# Shaping a minibinder against a tetratricopeptide repeat protein

The target is a tetratricopeptide repeat protein from Pseudomonadota, possibly a single domain of a longer chain. The binding site lies mostly on its helices and mixes aliphatic and aromatic side chains with charged ones. The binder is a helical miniprotein of 68 residues.

Target sequence: MVNGEQAVLSPDEKELLAGALLGEGLPEEAEEFLHLASETYADSETAERYLRQAQQWAPDHAAVLIGFYRFYFYKGRLKEALEIANRCLEKAARENNMPRDWRRASAQDAVFDRYDEMLPRFFLFTLKGYAYLQMRLGALEESRVAIAKLLELDPTDKIGAKVLLGVLDRIGLEDDA

Starting binder: MNVTLSSLFYLLVPSSRSIYRVFVEEYGDEDIDVEELFADDDDEEEERYANLSFPDSIDVLIELARRR

All structures and outcomes here are computed predictions, not measurements. Each variant makes one or more substitutions in the running best and is compared with it.

## Around the target's Arg70 and Phe125

Problem: Ala50, in the binder's fourth helix, makes backbone hydrogen bonds to the target's Arg70 and Tyr74. What happens with glycine in place of Ala50?

Solution: The variant scores above the starting design and becomes the running best. Gly50 only grazes those target residues, and the binder's Val13 and Phe38 lose contact with the target's Phe125 and Val163, respectively. These losses do not explain the gain. Glycine's flexibility may let the neighboring backbone settle more comfortably.

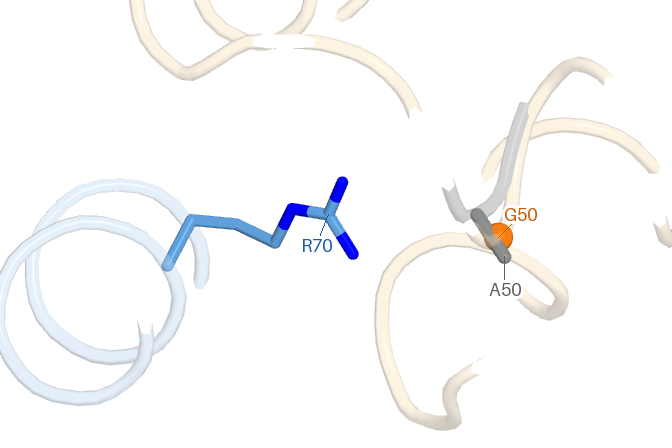
Glycine in place of Ala50 near Arg70, with the old side chain gray, the new one orange and the target's residues blue. The close-ups each come from a single predicted structure, whose polar contacts are dashed; only those that persist from model to model count as bonds in the text.

Problem: In the binder's first helix, Phe9 packs against the target's Leu21, Met118, Arg121, Phe122 and Phe125. In the fifth, Leu61 rests on the target's Ala63 and Ile66. How does a variant fare with leucine in place of Phe9 and isoleucine in place of Leu61?

Solution: It scores about the same, so the running best stands. Leu9 keeps every partner except Leu21, and Ile61 still meets Ala63 and Ile66. Elsewhere, the binder's Ser6 gains a hydrogen bond to the target's Arg121, and the binder's Phe23 trades Arg170 for Tyr132 and Met135. Both substitutions preserve hydrophobic character, which probably explains why the pair is tolerated.

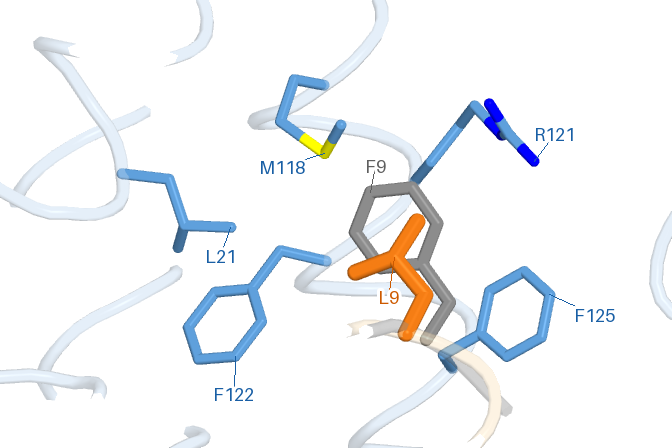
Leucine in place of Phe9, with the target's Leu21, Met118, Arg121, Phe122 and Phe125.

Problem: Ser6, in the binder's first helix, only brushes the target's Arg121. What is the effect of methionine in place of Ser6?

Solution: Predicted binding is essentially unchanged, and the substitution is left behind. Met6 reaches the target's Phe125, while the binder's Phe9 loses touch with Leu21. Other binder residues already pack against Phe125, so further cover may add little.

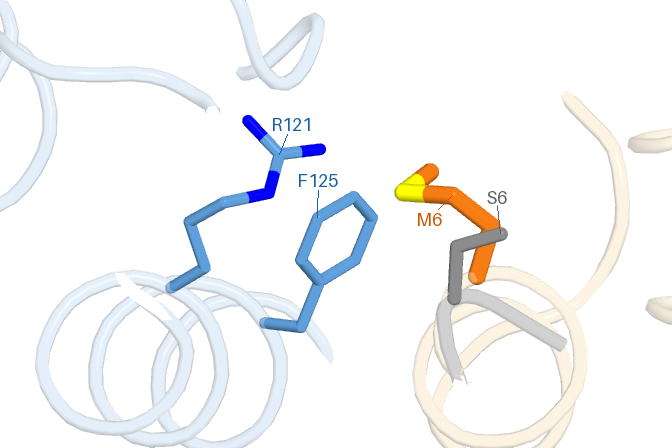
Methionine in place of Ser6, beside the target's Arg121 and Phe125.

Problem: Leu11, in the binder's first helix, packs against the target's Ile66 and Arg70 and hydrogen-bonds to Arg70 through its backbone. Ile32, in a binder loop, lies against the target's Arg170. What follows from alanine in place of Leu11 and valine in place of Ile32?

Solution: The variant is predicted to bind more weakly and is dropped. Ala11 retains the hydrogen bond and packing with Arg70 but no longer reaches Ile66. Val32 still meets Arg170, and the binder's Ser6 gains a hydrogen bond to Arg121. Lost hydrophobic packing on Ile66 is a plausible cause, although neither substitution is tested alone.

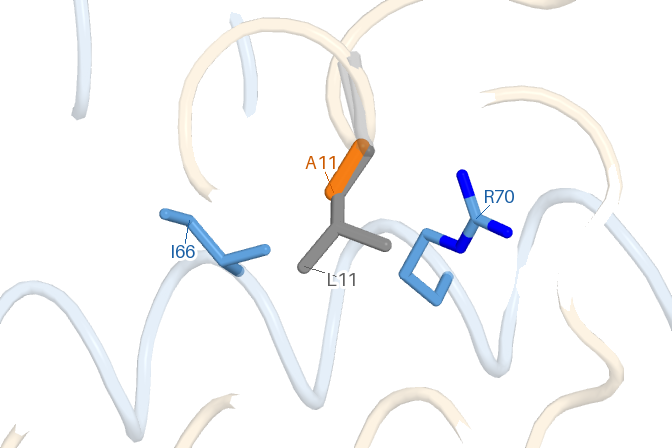
Alanine in place of Leu11, with the target's Ile66 and Arg70.

## The binder's fifth helix and the loop before it

Problem: Phe54, in the binder's fifth helix, nestles among the target's Ala37, Ser38, Tyr41, Leu51, Arg70 and Phe71. Farther along, Leu64 barely reaches the target's Leu22. How does the design respond to leucine in place of Phe54 and lysine in place of Leu64?

Solution: This pair scores below the running best and is discarded. Leu54 holds on to Tyr41, Arg70 and Phe71 but loses Ala37, Ser38 and Leu51, while Lys64 has no lasting target contact. The binder's Pro55 gains a backbone hydrogen bond with Ser38, and its Leu8 loses Ile66. Leucine probably underfills a pocket suited to an aromatic ring, though the lysine could share the blame.

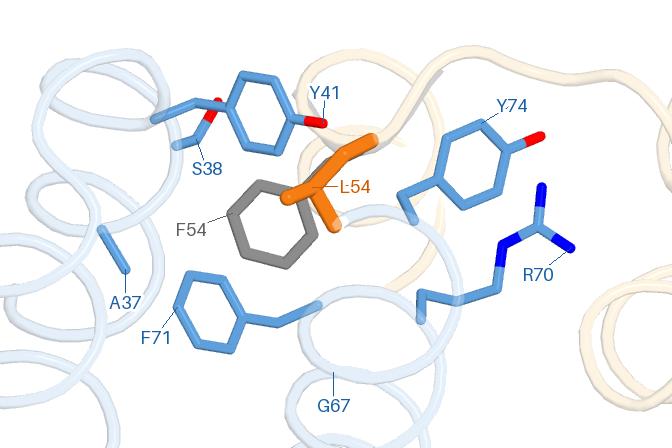
Leucine in place of Phe54, among target residues including Ala37, Ser38, Tyr41, Arg70 and Phe71.

Problem: Ser53 sits in the binder loop just before Phe54 and makes no stable contact with the target. What does valine in place of Ser53 do?

Solution: The variant scores far below the running best and is rejected. The prediction cannot place it on the target with confidence, so its contacts offer no explanation. Ser53 lies between Phe54 and Leu52, whose backbone hydrogen-bonds to the target's Arg70 and Tyr74. A branched, nonpolar side chain may disturb the loop shape that positions both neighbors.

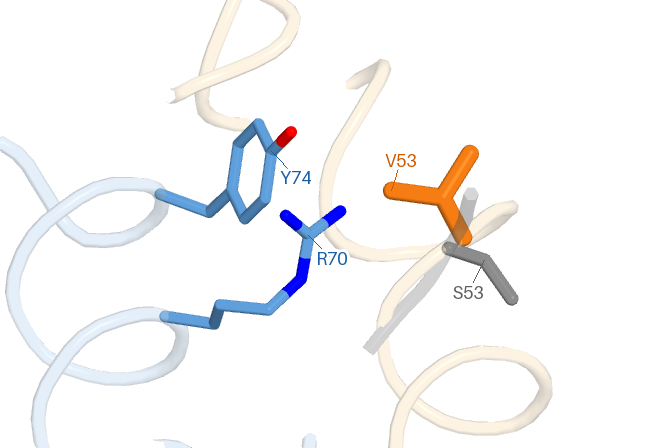
Valine in place of Ser53, near the target's Arg70 and Tyr74.

Problem: The binder's Leu61 packs against the target's Ala63 and Ile66, and its Leu64 grazes Leu22. What comes of phenylalanine in place of Leu61 and isoleucine in place of Leu64?

Solution: Predicted binding weakens, and the running best stays. Phe61 adds the target's Leu22 and Ala62 to the existing partners, Ile64 still only skims Leu22, and the binder's Phe54 picks up Gly67. More contact need not mean a better fit. The ring may crowd this spot, or isoleucine may suit the helix less well, and the variant cannot separate these effects.

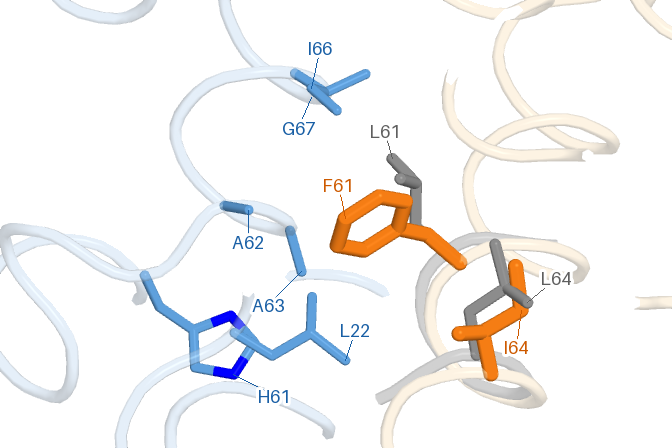
Phenylalanine in place of Leu61 and isoleucine in place of Leu64, with target residues including Leu22, Ala62, Ala63 and Ile66.

## From the target's Met118 to Tyr132

Problem: The binder's Phe9 contacts the target's Leu21, Met118, Arg121, Phe122 and Phe125. Pro14, in the loop after the first helix, lies against the target's Phe73 and Tyr132. What happens with methionine in place of Phe9 and leucine in place of Pro14?

Solution: The variant scores below the running best and is set aside. Met9 loses only Leu21, and Leu14 keeps both aromatic partners, so the contacts reveal little. Proline's rigidity may help shape the turn between helices, but the methionine cannot be ruled out as the cause.

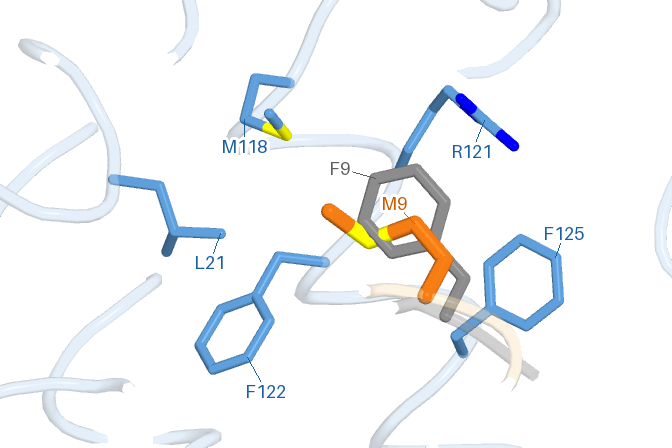
Methionine in place of Phe9, with the target's Leu21, Met118, Arg121, Phe122 and Phe125.

Problem: The binder's Phe9 touches the target's Leu21 as well as Met118, Arg121, Phe122 and Phe125. What does leucine in place of Phe9 do on its own?

Solution: It scores level with the running best and is not adopted. Leu9 again gives up Leu21 and keeps the rest. Neither an aromatic ring nor the Leu21 contact seems essential. Since the earlier pairing with Ile61 is also neutral, that isoleucine is probably tolerated too.

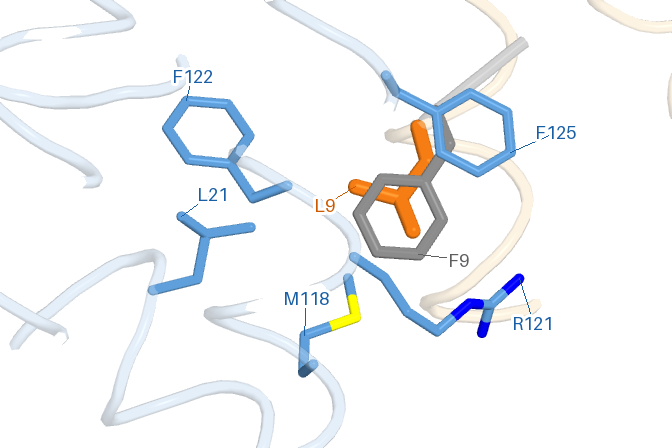
Leucine alone in place of Phe9, beside the target's Leu21, Met118, Arg121, Phe122 and Phe125.

Problem: Ile19, in the binder's second helix, packs against the target's Tyr132 and Leu164. How does valine in place of Ile19 compare?

Solution: The two score about alike, and Ile19 stays. Val19 keeps both partners, while the binder's Phe9 slips away from Leu21. The shorter branched side chain apparently covers this hydrophobic surface well enough.

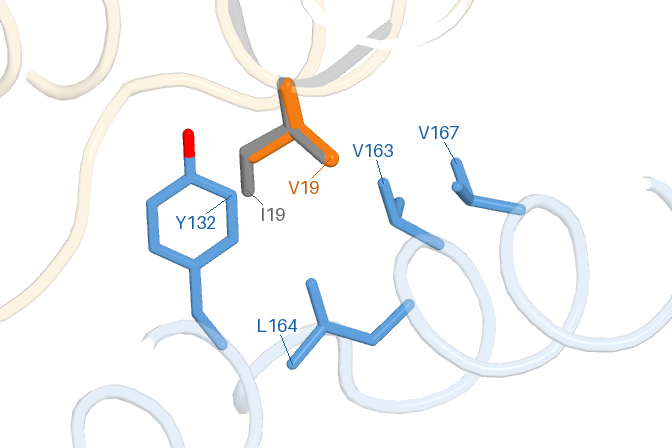
Valine in place of Ile19, with the target's Tyr132, Val163, Leu164 and Val167.

Problem: The ring of the binder's Phe9 sits among the target's Leu21, Met118, Arg121, Phe122 and Phe125. What is the result of tyrosine in place of Phe9?

Solution: Predicted binding holds steady, so Phe9 remains. Tyr9 hydrogen-bonds to the backbone of Met118 and packs against Arg121, Phe122 and Phe125, without reaching Leu21. The new bond may only repay the cost of taking a hydroxyl out of water. Together with the leucine result, this suggests a permissive position and points tentatively to Leu14 as the trouble in the Met9 variant.

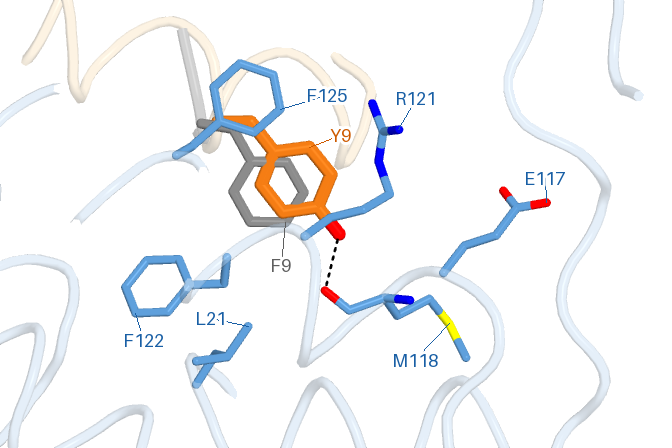
Tyrosine in place of Phe9, with target residues including Met118, Arg121, Phe122 and Phe125.

## The binder's second helix and C-terminus

Problem: Phe23, in the binder's second helix, rests on the target's Val167, Arg170 and Ile171. What happens with tyrosine in place of Phe23?

Solution: The variant is predicted to bind more tightly and becomes the running best, carrying Gly50 with it. Tyr23 has the same partners, and the binder's Phe9 loses Leu21, so the contacts do not account for the gain. A ring with a polar tip may suit a surface where hydrophobic residues border a charged arginine.

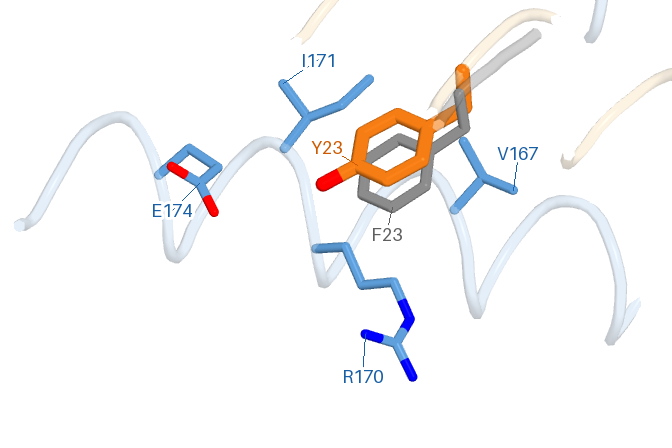
Tyrosine in place of Phe23, with the target's Val167, Arg170, Ile171 and Glu174.

Problem: Ser16, early in the binder's second helix, touches the target's Val163. What does aspartate in place of Ser16 change?

Solution: The variant scores on a par with the running best and is not kept. Asp16 still touches Val163 and forms a salt bridge with the target's Lys128, while the binder's Val13 gains contact with Gly129. Competition from water often makes surface salt bridges worth little, which may be the case here.

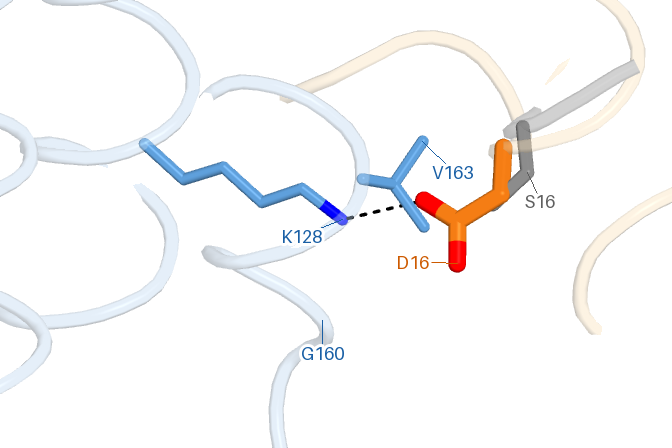
Aspartate in place of Ser16, with the target's Lys128, Gly160 and Val163.

Problem: Tyr20, also in the binder's second helix, packs against the target's Val163 and Val167. How does lysine in place of Tyr20 fare?

Solution: Weaker binding is predicted, and the substitution is dropped. Lys20 keeps Val163 but loses Val167. Elsewhere, the binder's Leu5 and Val13 gain the target's Met118 and Gly129, respectively, and its Leu12 loses Thr126. A slender, charged side chain probably covers the valines less well than a ring, and its charge may sit poorly near the target's Arg170.

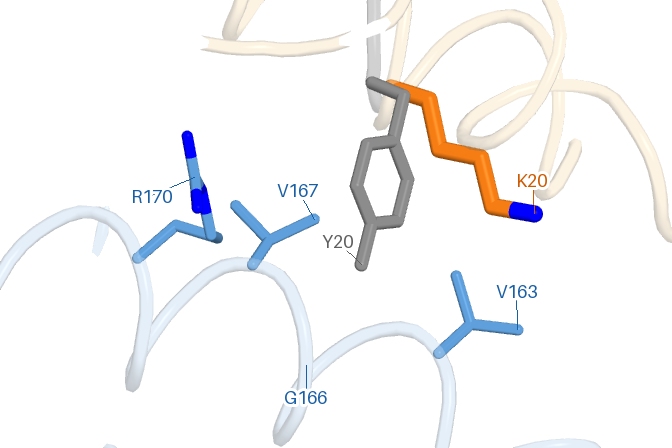
Lysine in place of Tyr20, with the target's Val163, Gly166, Val167 and Arg170.

Problem: The binder's Tyr20 lies on the target's Val163 and Val167, and its C-terminal Arg68 touches the target's Gly25. What follows from tryptophan in place of Tyr20 and glutamine in place of Arg68?

Solution: The pair scores above the running best, and both substitutions are carried forward. Trp20 leaves Val163 and spreads over Gly166, Val167 and Arg170. Gln68 keeps Gly25 and adds the target's Ala18 and Leu22. The broad indole may exploit the room over a glycine, and neutral glutamine may lie more easily than arginine against nonpolar residues. Either or both could be responsible.

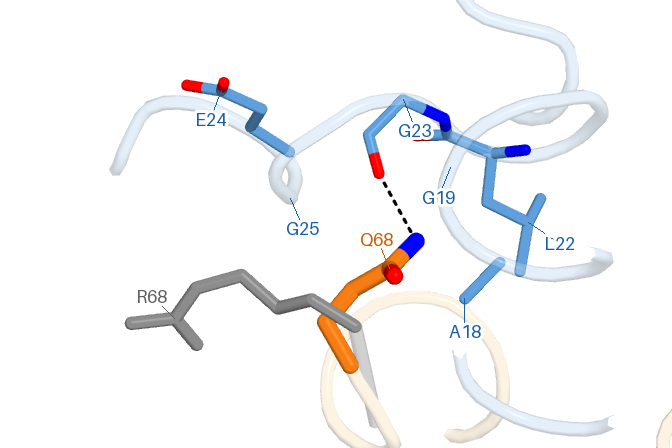
Glutamine in place of Arg68, with target residues including Ala18, Leu22 and Gly25.

Problem: Val22, in the binder's second helix, packs against the target's Arg136. What is the effect of threonine in place of Val22?

Solution: The variant scores much the same, and Val22 is retained. Thr22 makes only glancing contact with the target's Tyr132 and Arg136, while the binder's Ile62 gains Leu34. The packing of Val22 probably contributes little.

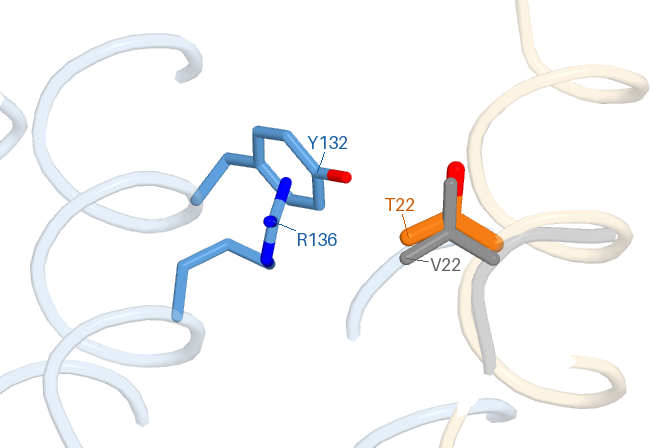
Threonine in place of Val22, beside the target's Tyr132 and Arg136.

## The resulting design

The best design overall has tryptophan in place of Tyr20, tyrosine in place of Phe23, glycine in place of Ala50 and glutamine in place of Arg68. It scores far above the starting design, and its interface is predicted with confidence.

Final binder: MNVTLSSLFYLLVPSSRSIWRVYVEEYGDEDIDVEELFADDDDEEEERYGNLSFPDSIDVLIELARRQ

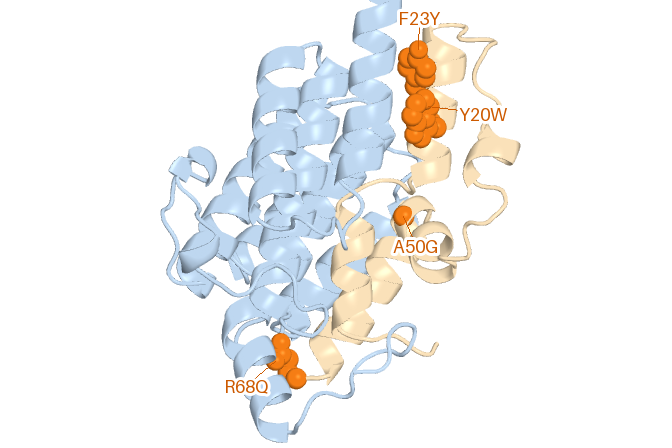
The whole final complex, with the target pale blue, the binder pale orange and the side chains that differ from the start as orange spheres.

## What the target wants from a binder

The predictions favor broad hydrophobic coverage from the binder's first, second and fifth helices. In the first, Leu8, Leu11 and Leu12 cover the target's Ile66. Binder position 9 accepts phenylalanine, leucine or tyrosine against the target's Phe122 and Phe125. In the second, aromatic side chains suit the target's Val167 and Arg170: tyrosine at binder position 23, and tryptophan at 20, which is tested only alongside Gln68. Position 19 takes isoleucine or valine. In the fifth, the favored designs keep Phe54 in the pocket by the target's Tyr41 and Phe71, with a medium aliphatic residue at binder position 61.

Polar contacts complete the modelled interface. The binder's Ser57 and the backbones of Leu11 and Leu52 hydrogen-bond to the target's Arg70. The binder's Glu26, Asp29, Glu46 and Arg66 pair with the target's Arg136, Arg170, Lys128 and Glu31, respectively, though no variant tests these salt bridges.

In and around the binder's loops, the predictions favor glycine at position 50 and keeping Ser53 and, less certainly, Pro14. They argue most strongly against valine at 53, and also against lysine at 20. Shrinking Leu11 or Phe54 and enlarging Leu61 look unfavorable, on evidence from paired substitutions only. An extra contact or salt bridge, as at binder positions 6 and 16, does not by itself improve predicted binding.